Side-chain replacements in a nanobody against a CopG domain protein

The target is the ribbon-helix-helix protein CopG domain-containing protein from Ruminococcus.

Target sequence: MCKIKTILTHVRIPEDIIDDIKREAEKKGTDISKEVVYMLRHYKHPLTPFVVIKIQNIVNRACTIAMRYAPDIVRELQRDMNELWKYLK

Starting nanobody, numbered sequentially: QVQLQESGGGLVQAGGSLRLSCAASGNIASFSFSGWYRQAPGKEREFVAGIDSRGIIYYADSVKGRFTISRDNAKNTVYLQMNSLKPEDTAVYYCAVLKHPIGRGLKIYLYWGQGTQVTVSS

Here is the predicted structure of the unmutated complex.
Amino acid sequence: MCKIKTILTHVRIPEDIIDDIKREAEKKGTDISKEVVYMLRHYKHPLTPFVVIKIQNIVNRACTIAMRYAPDIVRELQRDMNELWKYLK
Amino acid sequence: QVQLQESGGGLVQAGGSLRLSCAASGNIASFSFSGWYRQAPGKEREFVAGIDSRGIIYYADSVKGRFTISRDNAKNTVYLQMNSLKPEDTAVYYCAVLKHPIGRGLKIYLYWGQGTQVTVSS
Repeated sequence: MCKIKTILTHVRIPEDIIDDIKREAEKKGTDISKEVVYMLRHYKHPLTPFVVIKIQNIVNRACTIAMRYAPDIVRELQRDMNELWKYLK
Repeated sequence: QVQLQESGGGLVQAGGSLRLSCAASGNIASFSFSGWYRQAPGKEREFVAGIDSRGIIYYADSVKGRFTISRDNAKNTVYLQMNSLKPEDTAVYYCAVLKHPIGRGLKIYLYWGQGTQVTVSS
């Protein structure tokens, strides 16, 4: 049975960031090391399918409201969302 | 691409009725909002009536009780029944739809028709 190899290393991390990581680890019932590994494995894909669906619903609601009051704003909202999407992928 | 074609405009005397139609290419059930707008000469385009994906209907205060919006998904068509027409209803009427893409992505599309003239004489 193979275990995942781990290497001890040292980094300087701002205190406010490490405190946030501690708080998140405590909330999840895990430790700081596991939380850091989780964050590093997800830094290239920051959006889950759940978050994407929530963003889609928020944008759809905003655009639907805009159709009654200022439909020209829909194009501006779509441009902003396209820019955000490129950044987050 | 969605294309919209309005029809049913024309000249009518005050107190009369017209029924506007907006035929859409594509599946109208995929639209998150369908609506009617109007623009009189020298004025900004204004919202008249709309229906959202939940089937909730909205009217501008100036047309409540006189106009009725409806849709027929089988015909991919949105209708505006205009009763008790007044000269101030004179405008070019535009159909618009908002399409929310299904699946992976954040793209939302707004399509406009070419417009149909409604003229109400006193």

Every structure and every effect on binding described here comes from computation rather than experiment.

The starting nanobody is the first template, the design on which candidates are built until one ranks better. What does L98Y + G103I do to its CDR3 loop, where L98 rests on target C63 and M67, and G103 grazes target Q56?

Prediction: Computed binding goes down. No reliable pose emerges, so crowding by the larger side chains is only a guess.

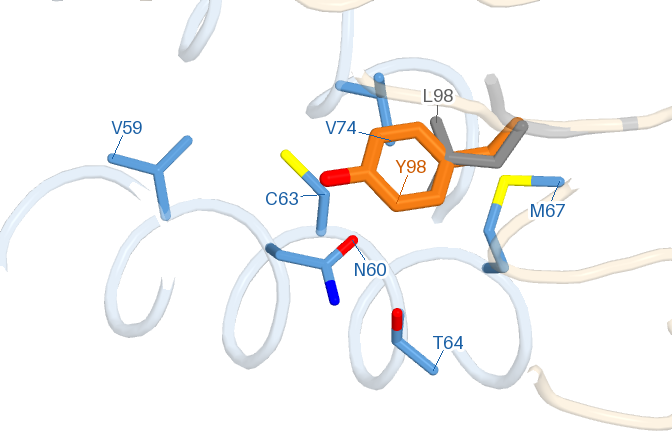
L98Y overlaid on the template's pose near target C63 and M67, with the old side chain gray, the new one orange and target residues blue. Throughout, dashed lines are the polar contacts of just the one model drawn; only those that persist from model to model count as bonds in the text.

Binder Y58 lies against target R68, and binder L106 against target I55, M81 and W85. How does Y58W + L106I fare?

Prediction: It ranks about the same, and the template stays. Both new side chains keep the old partners, consistent with their similar chemistry.

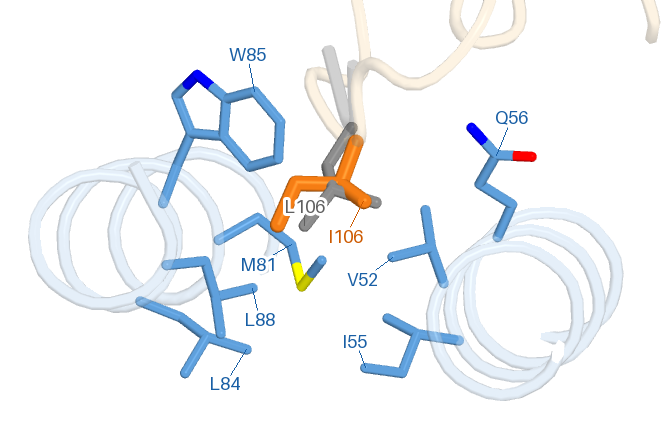
L106I beside target I55, M81 and W85.

What follows from F33P in CDR1, where the phenylalanine covers target T64, M67 and R68?

Prediction: The candidate ranks worse and cannot be placed with confidence. Proline removes the aromatic surface and restricts the backbone, and either could be responsible.

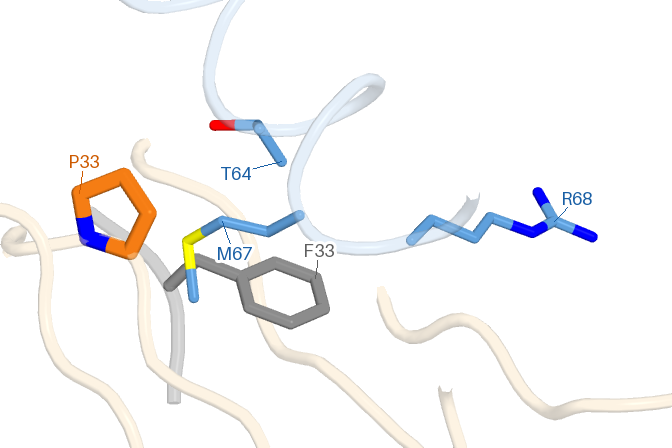
F33P with target T64, M67 and R68.

Binder S32 hydrogen-bonds to target N60, while binder A96 just reaches target M67. What about S32L + A96F?

Prediction: Computed binding falls, and the pose is uncertain. Leucine cannot supply serine's hydrogen bond, and phenylalanine may lack room, but their effects cannot be separated.

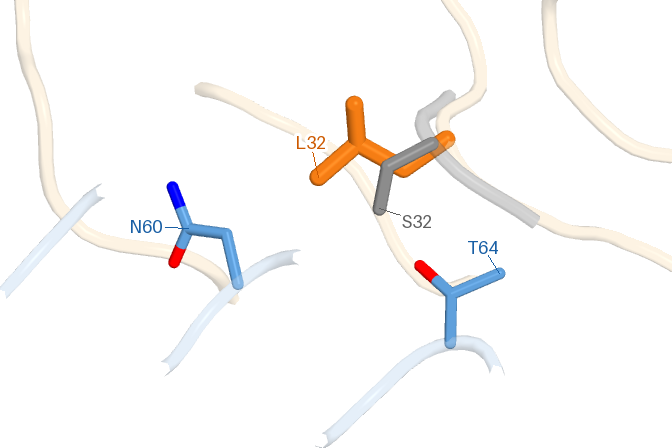
S32L near target N60 and T64.

Binder H100 touches target Q56 and N60 and hydrogen-bonds to the backbone of Q56, a residue that binder G103 skims. What does H100K + G103L do?

Prediction: Computed binding holds roughly steady, and the template is unchanged. K100 hardly reaches target N60, but new contacts may compensate: binder P101 meets target Q56 and N60, and binder L106 meets target L84.

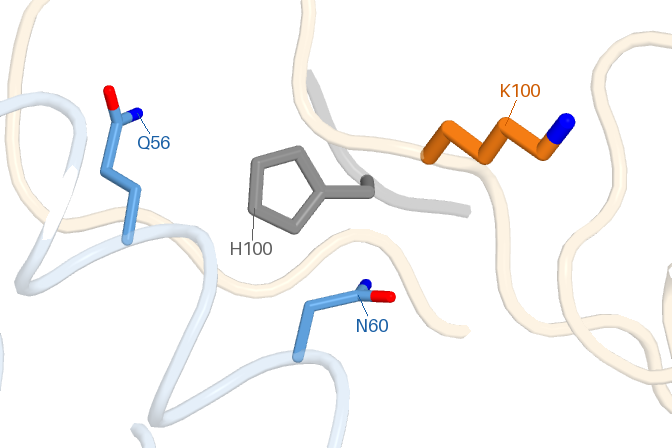
H100K beside target Q56 and N60.

How does H100I + L106V compare, given that H100 sits on target Q56 and N60, and L106 on target I55, M81 and W85?

Prediction: It ranks better and becomes the template. I100 lies against target V59, N60 and C63. V106 keeps leucine's partners, adds target Q56 and V59, and hydrogen-bonds through its backbone to W85. Binder I108 also gains target Q78 and M81. Compact, branched side chains seem to suit this largely nonpolar helical surface, though the credit belongs to the pair.

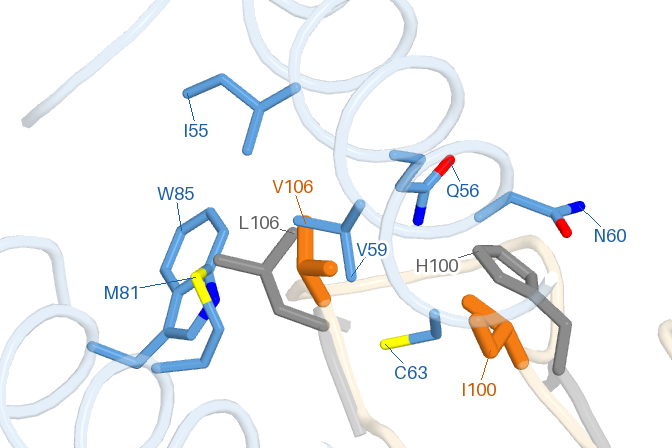
H100I + L106V among target V59, N60, C63, M81 and W85.

Binder L98 contacts target C63 and M67, and binder L110 contacts target M67 and V74. What is the effect of L98M + L110V?

Prediction: Computed binding drops. Both positions keep their partners, but binder I100 loses target C63. Flexible methionine and shorter valine may fill the same space less snugly.

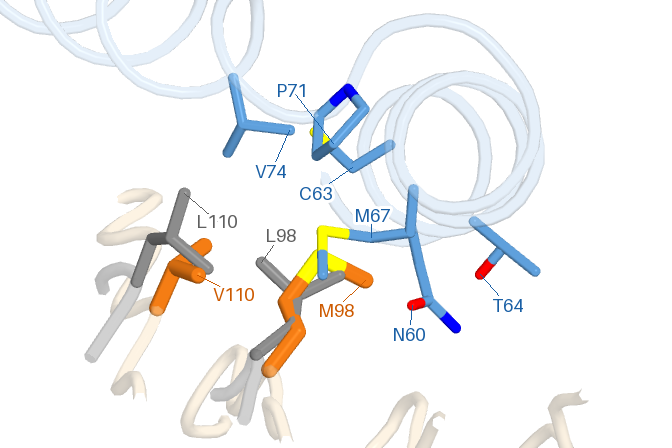
L98M + L110V with target C63, M67 and V74.

Binder I108 spans target V59, C63, L77, Q78 and M81, its backbone hydrogen-bonded to Q78. With L110 on target M67 and V74, what does I108L + L110I bring?

Prediction: The candidate ranks far worse, with no dependable pose. Leucine and isoleucine are isomers, so branching probably matters at one or both positions.

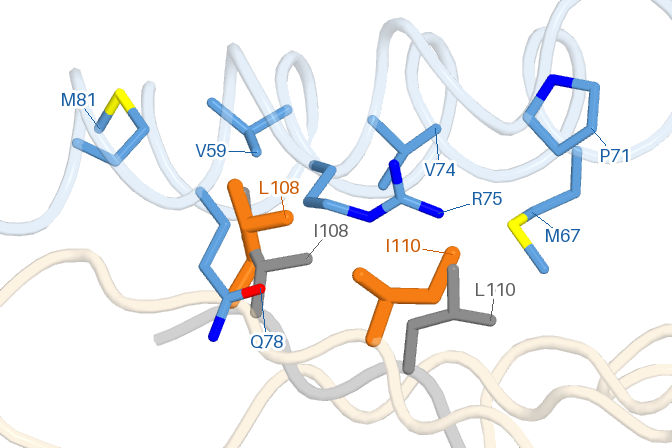
I108L + L110I near target V59, M67, V74, Q78 and M81.

What about V106L + L110M, where V106 touches target I55, Q56, V59, M81 and W85, and L110 touches target M67 and V74?

Prediction: The pair is predicted to be harmless, but is not carried forward. L106 gives up target Q56, V59 and the hydrogen bond to W85 while gaining L84, and M110 adds target R75. The gains may offset the losses.

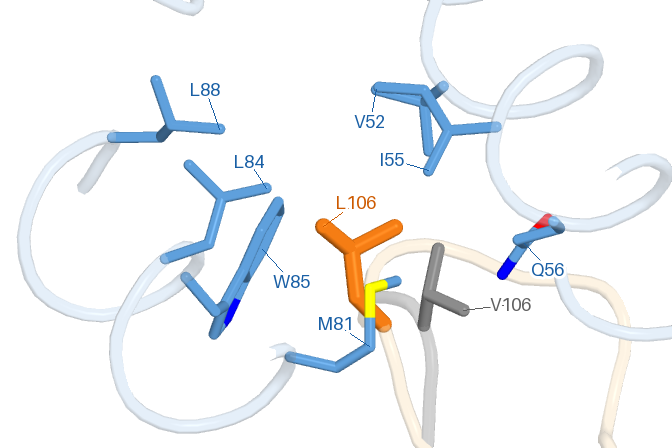
V106L near target I55, M81, L84 and W85, with the template overlaid on the new pose.

Binder I100 rests on target V59, N60 and C63, and the backbone of binder G103 hydrogen-bonds to target Q56. How does I100L + G103I rank?

Prediction: It ranks worse. L100 misses target V59, and I103 has no lasting contact. Binder P101 and R104 gain contacts, while binder S32, F33 and V106 lose some, suggesting a less favorable seating overall.

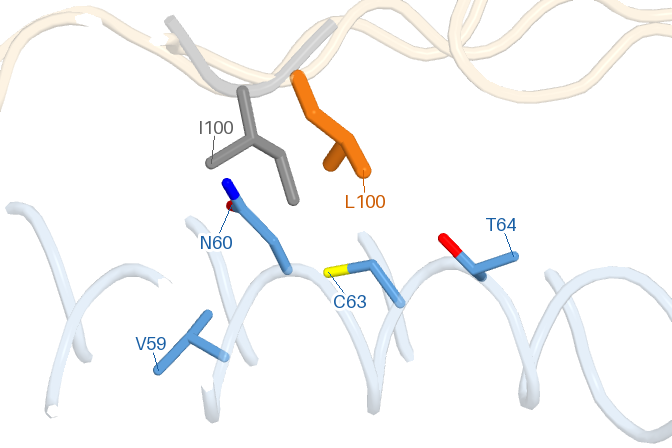
I100L beside target V59, N60 and C63.

What happens with I108P, where isoleucine lies across target V59, C63, L77, Q78 and M81 and makes a backbone hydrogen bond to Q78?

Prediction: Computed binding goes up, making this the template. P108 loses the hydrogen bond but keeps the packing and adds target V74. Binder K107 now touches target M81 and hydrogen-bonds to N82, although binder I100 and V106 shed some contacts. Proline may hold the loop in a shape that fits the helices.

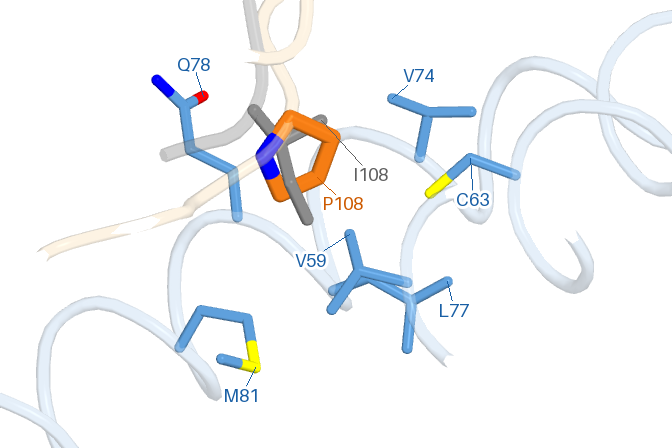
I108P among target V59, C63, V74, L77, Q78 and M81.

Binder V106 now touches target Q56 and W85, with a backbone hydrogen bond to W85. What does V106F do?

Prediction: Computed binding falls sharply. F106 reaches further, to target V52, I55 and M81, but the hydrogen bond disappears and binder K107 leaves target M81. Leucine was tolerated earlier without that bond, so the rigid ring's bulk may be the difficulty.

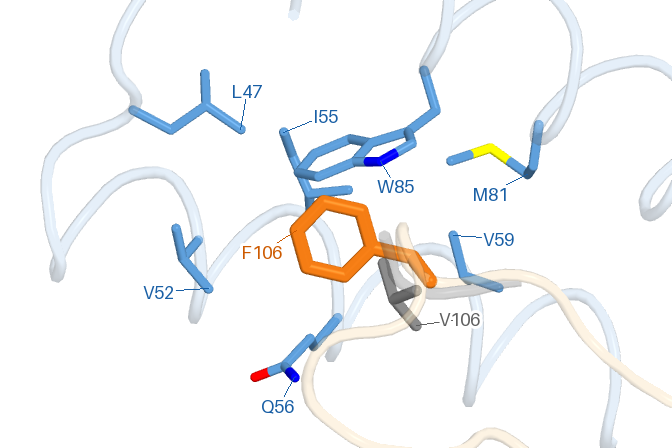
V106F with target V52, I55, Q56, M81 and W85.

Binder R104 leans on target V52 and hydrogen-bonds to the backbone of target L47. How does R104G fare?

Prediction: It is predicted to be very harmful. G104 makes no stable contact, binder V106 loses its hydrogen bond to target W85, and binder I100 and K107 lose target V59 and M81, respectively. Arginine plausibly anchors this end of the loop.

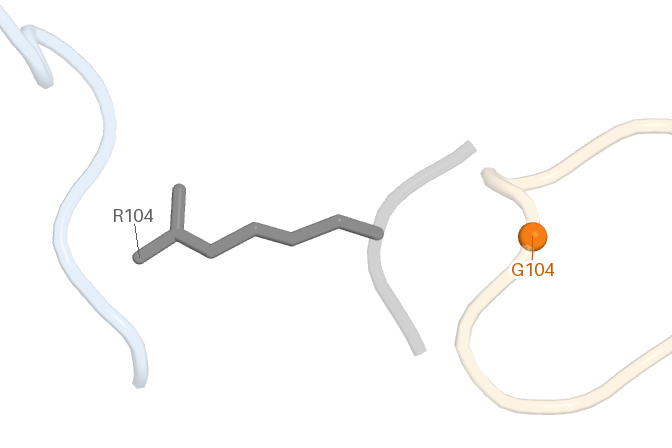
R104G with the template overlaid on the new pose and no target residue near enough to draw.

What comes of F33H + Y109Q, where F33 covers target T64, M67 and R68, and Y109 brushes target Q78?

Prediction: This candidate ranks far worse. H33 retains only target M67, Q109 stays marginal, and binder K107, P108 and L110 lose contacts. Together with F33P, this suggests a preference for a large nonpolar ring at position 33, though Y109Q may contribute.

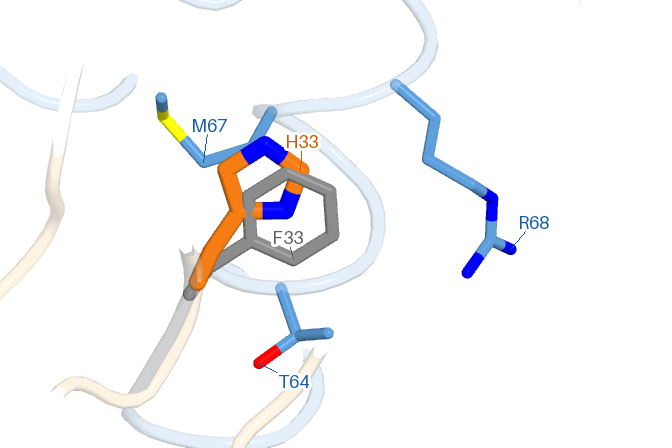
F33H beside target T64, M67 and R68.

Binder G103 lightly touches target V52 and Q56. What is the effect of G103Y?

Prediction: Computed binding goes down steeply. Y103 finds no steady partner, and binder V106 gains target V59 but loses its hydrogen bond to W85. The ring may distort the loop. Leucine was tolerated here alongside H100K in an earlier template, so glycine is not always required.

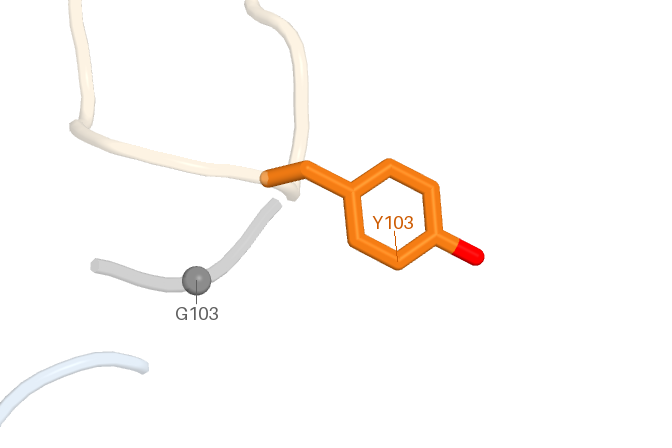
G103Y with the template overlaid on the new pose and no target residue within drawing range.

Binder S32 now only grazes target N60 and T64, while binder K107 contacts target M81 and N82 and hydrogen-bonds to the latter. What does S32N + K107V do?

Prediction: The pair is predicted to be helpful and becomes the template. N32 remains peripheral. V107 loses the hydrogen bond but rests on target Q78, M81 and N82. Binder P101 gains a backbone hydrogen bond to target Q56, and binder V106 regains target V59. Valine may seat the loop more closely, but neither replacement is tested alone.

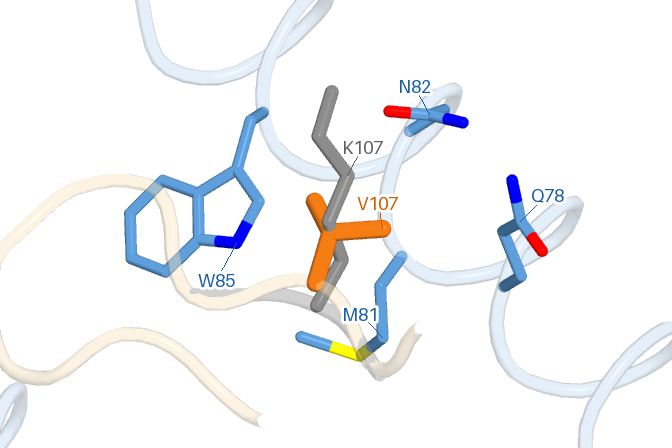
K107V near target Q78, M81, N82 and W85.

How does I57T + R104G compare, when I57 in CDR2 has no consistent target contact and R104 lies against target L47?

Prediction: It ranks worse. T57 stays uninvolved, and G104 merely skims target W85. Backbone hydrogen bonding to target Q56 shifts from binder P101 and G103 to G105, and binder V106 loses target V59. New contacts by binder N32 and F33 apparently fail to compensate.

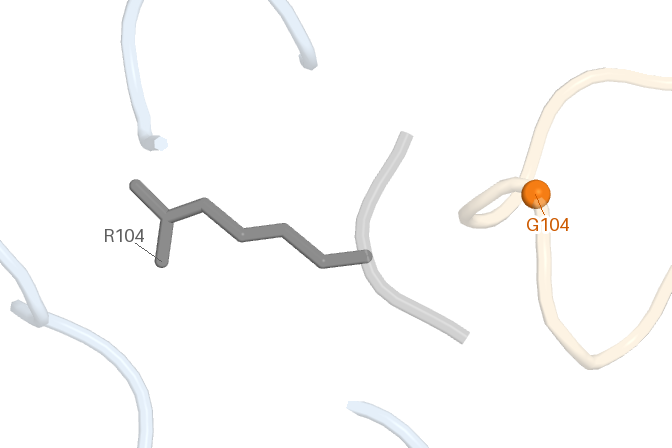
R104G with the template superimposed on the new pose and no target residue close enough to show.

Binder V106 meets target Q56, V59 and W85, and binder V107 meets target Q78, M81 and N82. What about V106M + V107W?

Prediction: Computed binding declines. W107 extends onto target I55, Q56, V59 and W85, leaving M106 with only a backbone hydrogen bond to Q56. Tryptophan appears to take its neighbor's place and rearrange the loop, so its broader reach brings no net benefit.

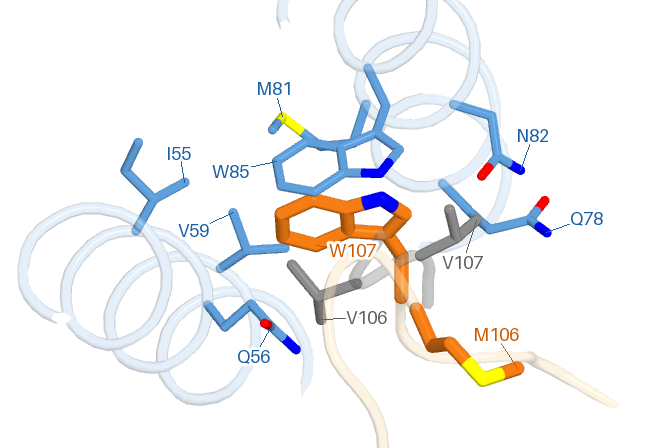
V106M + V107W among target Q56, V59, Q78, M81 and W85.

What does R104G do alone in this template, where the arginine rests on target L47?

Prediction: It is predicted to be harmful. G104 scarcely reaches target W85, and the other contacts shift just as with I57T + R104G. Removing arginine therefore seems sufficient to explain that pair's result.

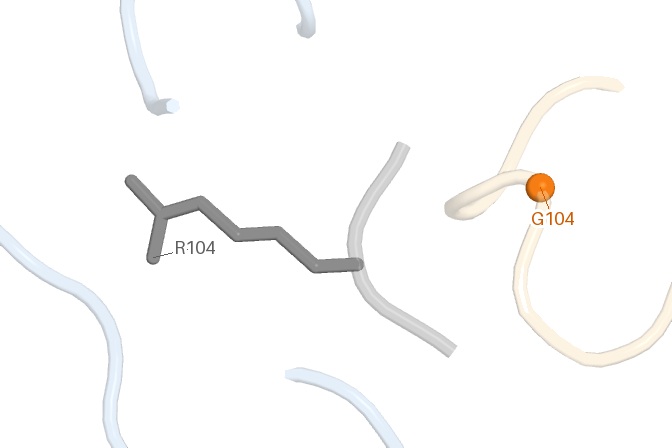
R104G alone, with the template overlaid on the new pose and no target residue near enough to appear.

The best design carries S32N + H100I + L106V + K107V + I108P. It ranks far better than the start, and its interface is predicted with moderate confidence.

Final sequence: QVQLQESGGGLVQAGGSLRLSCAASGNIASFNFSGWYRQAPGKEREFVAGIDSRGIIYYADSVKGRFTISRDNAKNTVYLQMNSLKPEDTAVYYCAVLKIPIGRGVVPYLYWGQGTQVTVSS

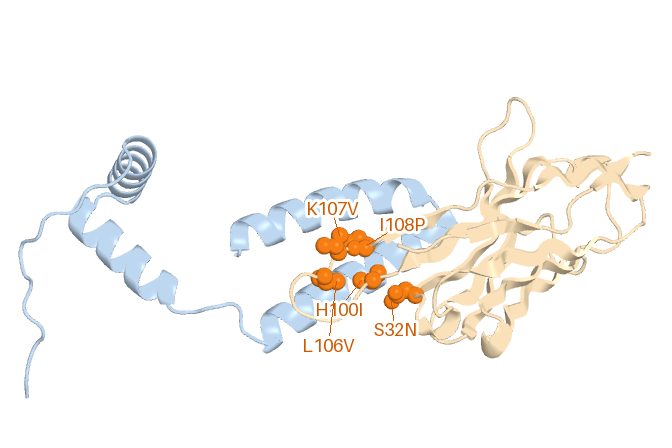
The final complex, with the target pale blue, the binder pale orange and side chains that differ from the start as orange spheres.

The predictions favor a CDR3 that lays compact nonpolar side chains along the target's helices: I100 on target V59 and N60, V106 on target Q56, V59 and W85, V107 on target Q78, M81 and N82, and P108 between target V59, C63, V74, L77, Q78 and M81. Only proline's benefit is isolated, and position 106 also appears to accept leucine or isoleucine. Binder backbone hydrogen bonds to target Q56 and W85 accompany this packing.

They also favor keeping the binder's long R104 by target L47, aromatic F33 on target M67 and R68, and leucines 98 and 110 around target M67 and V74, although the evidence on the leucines comes from pairs. They argue against an aromatic ring at binder position 103 or 106, glycine at 104 and proline at 33, and, less directly, against histidine at 33, tryptophan at 107 and leucine at 108. On this target, a side chain that touches more residues can still lower predicted binding if it unsettles the rest of the loop.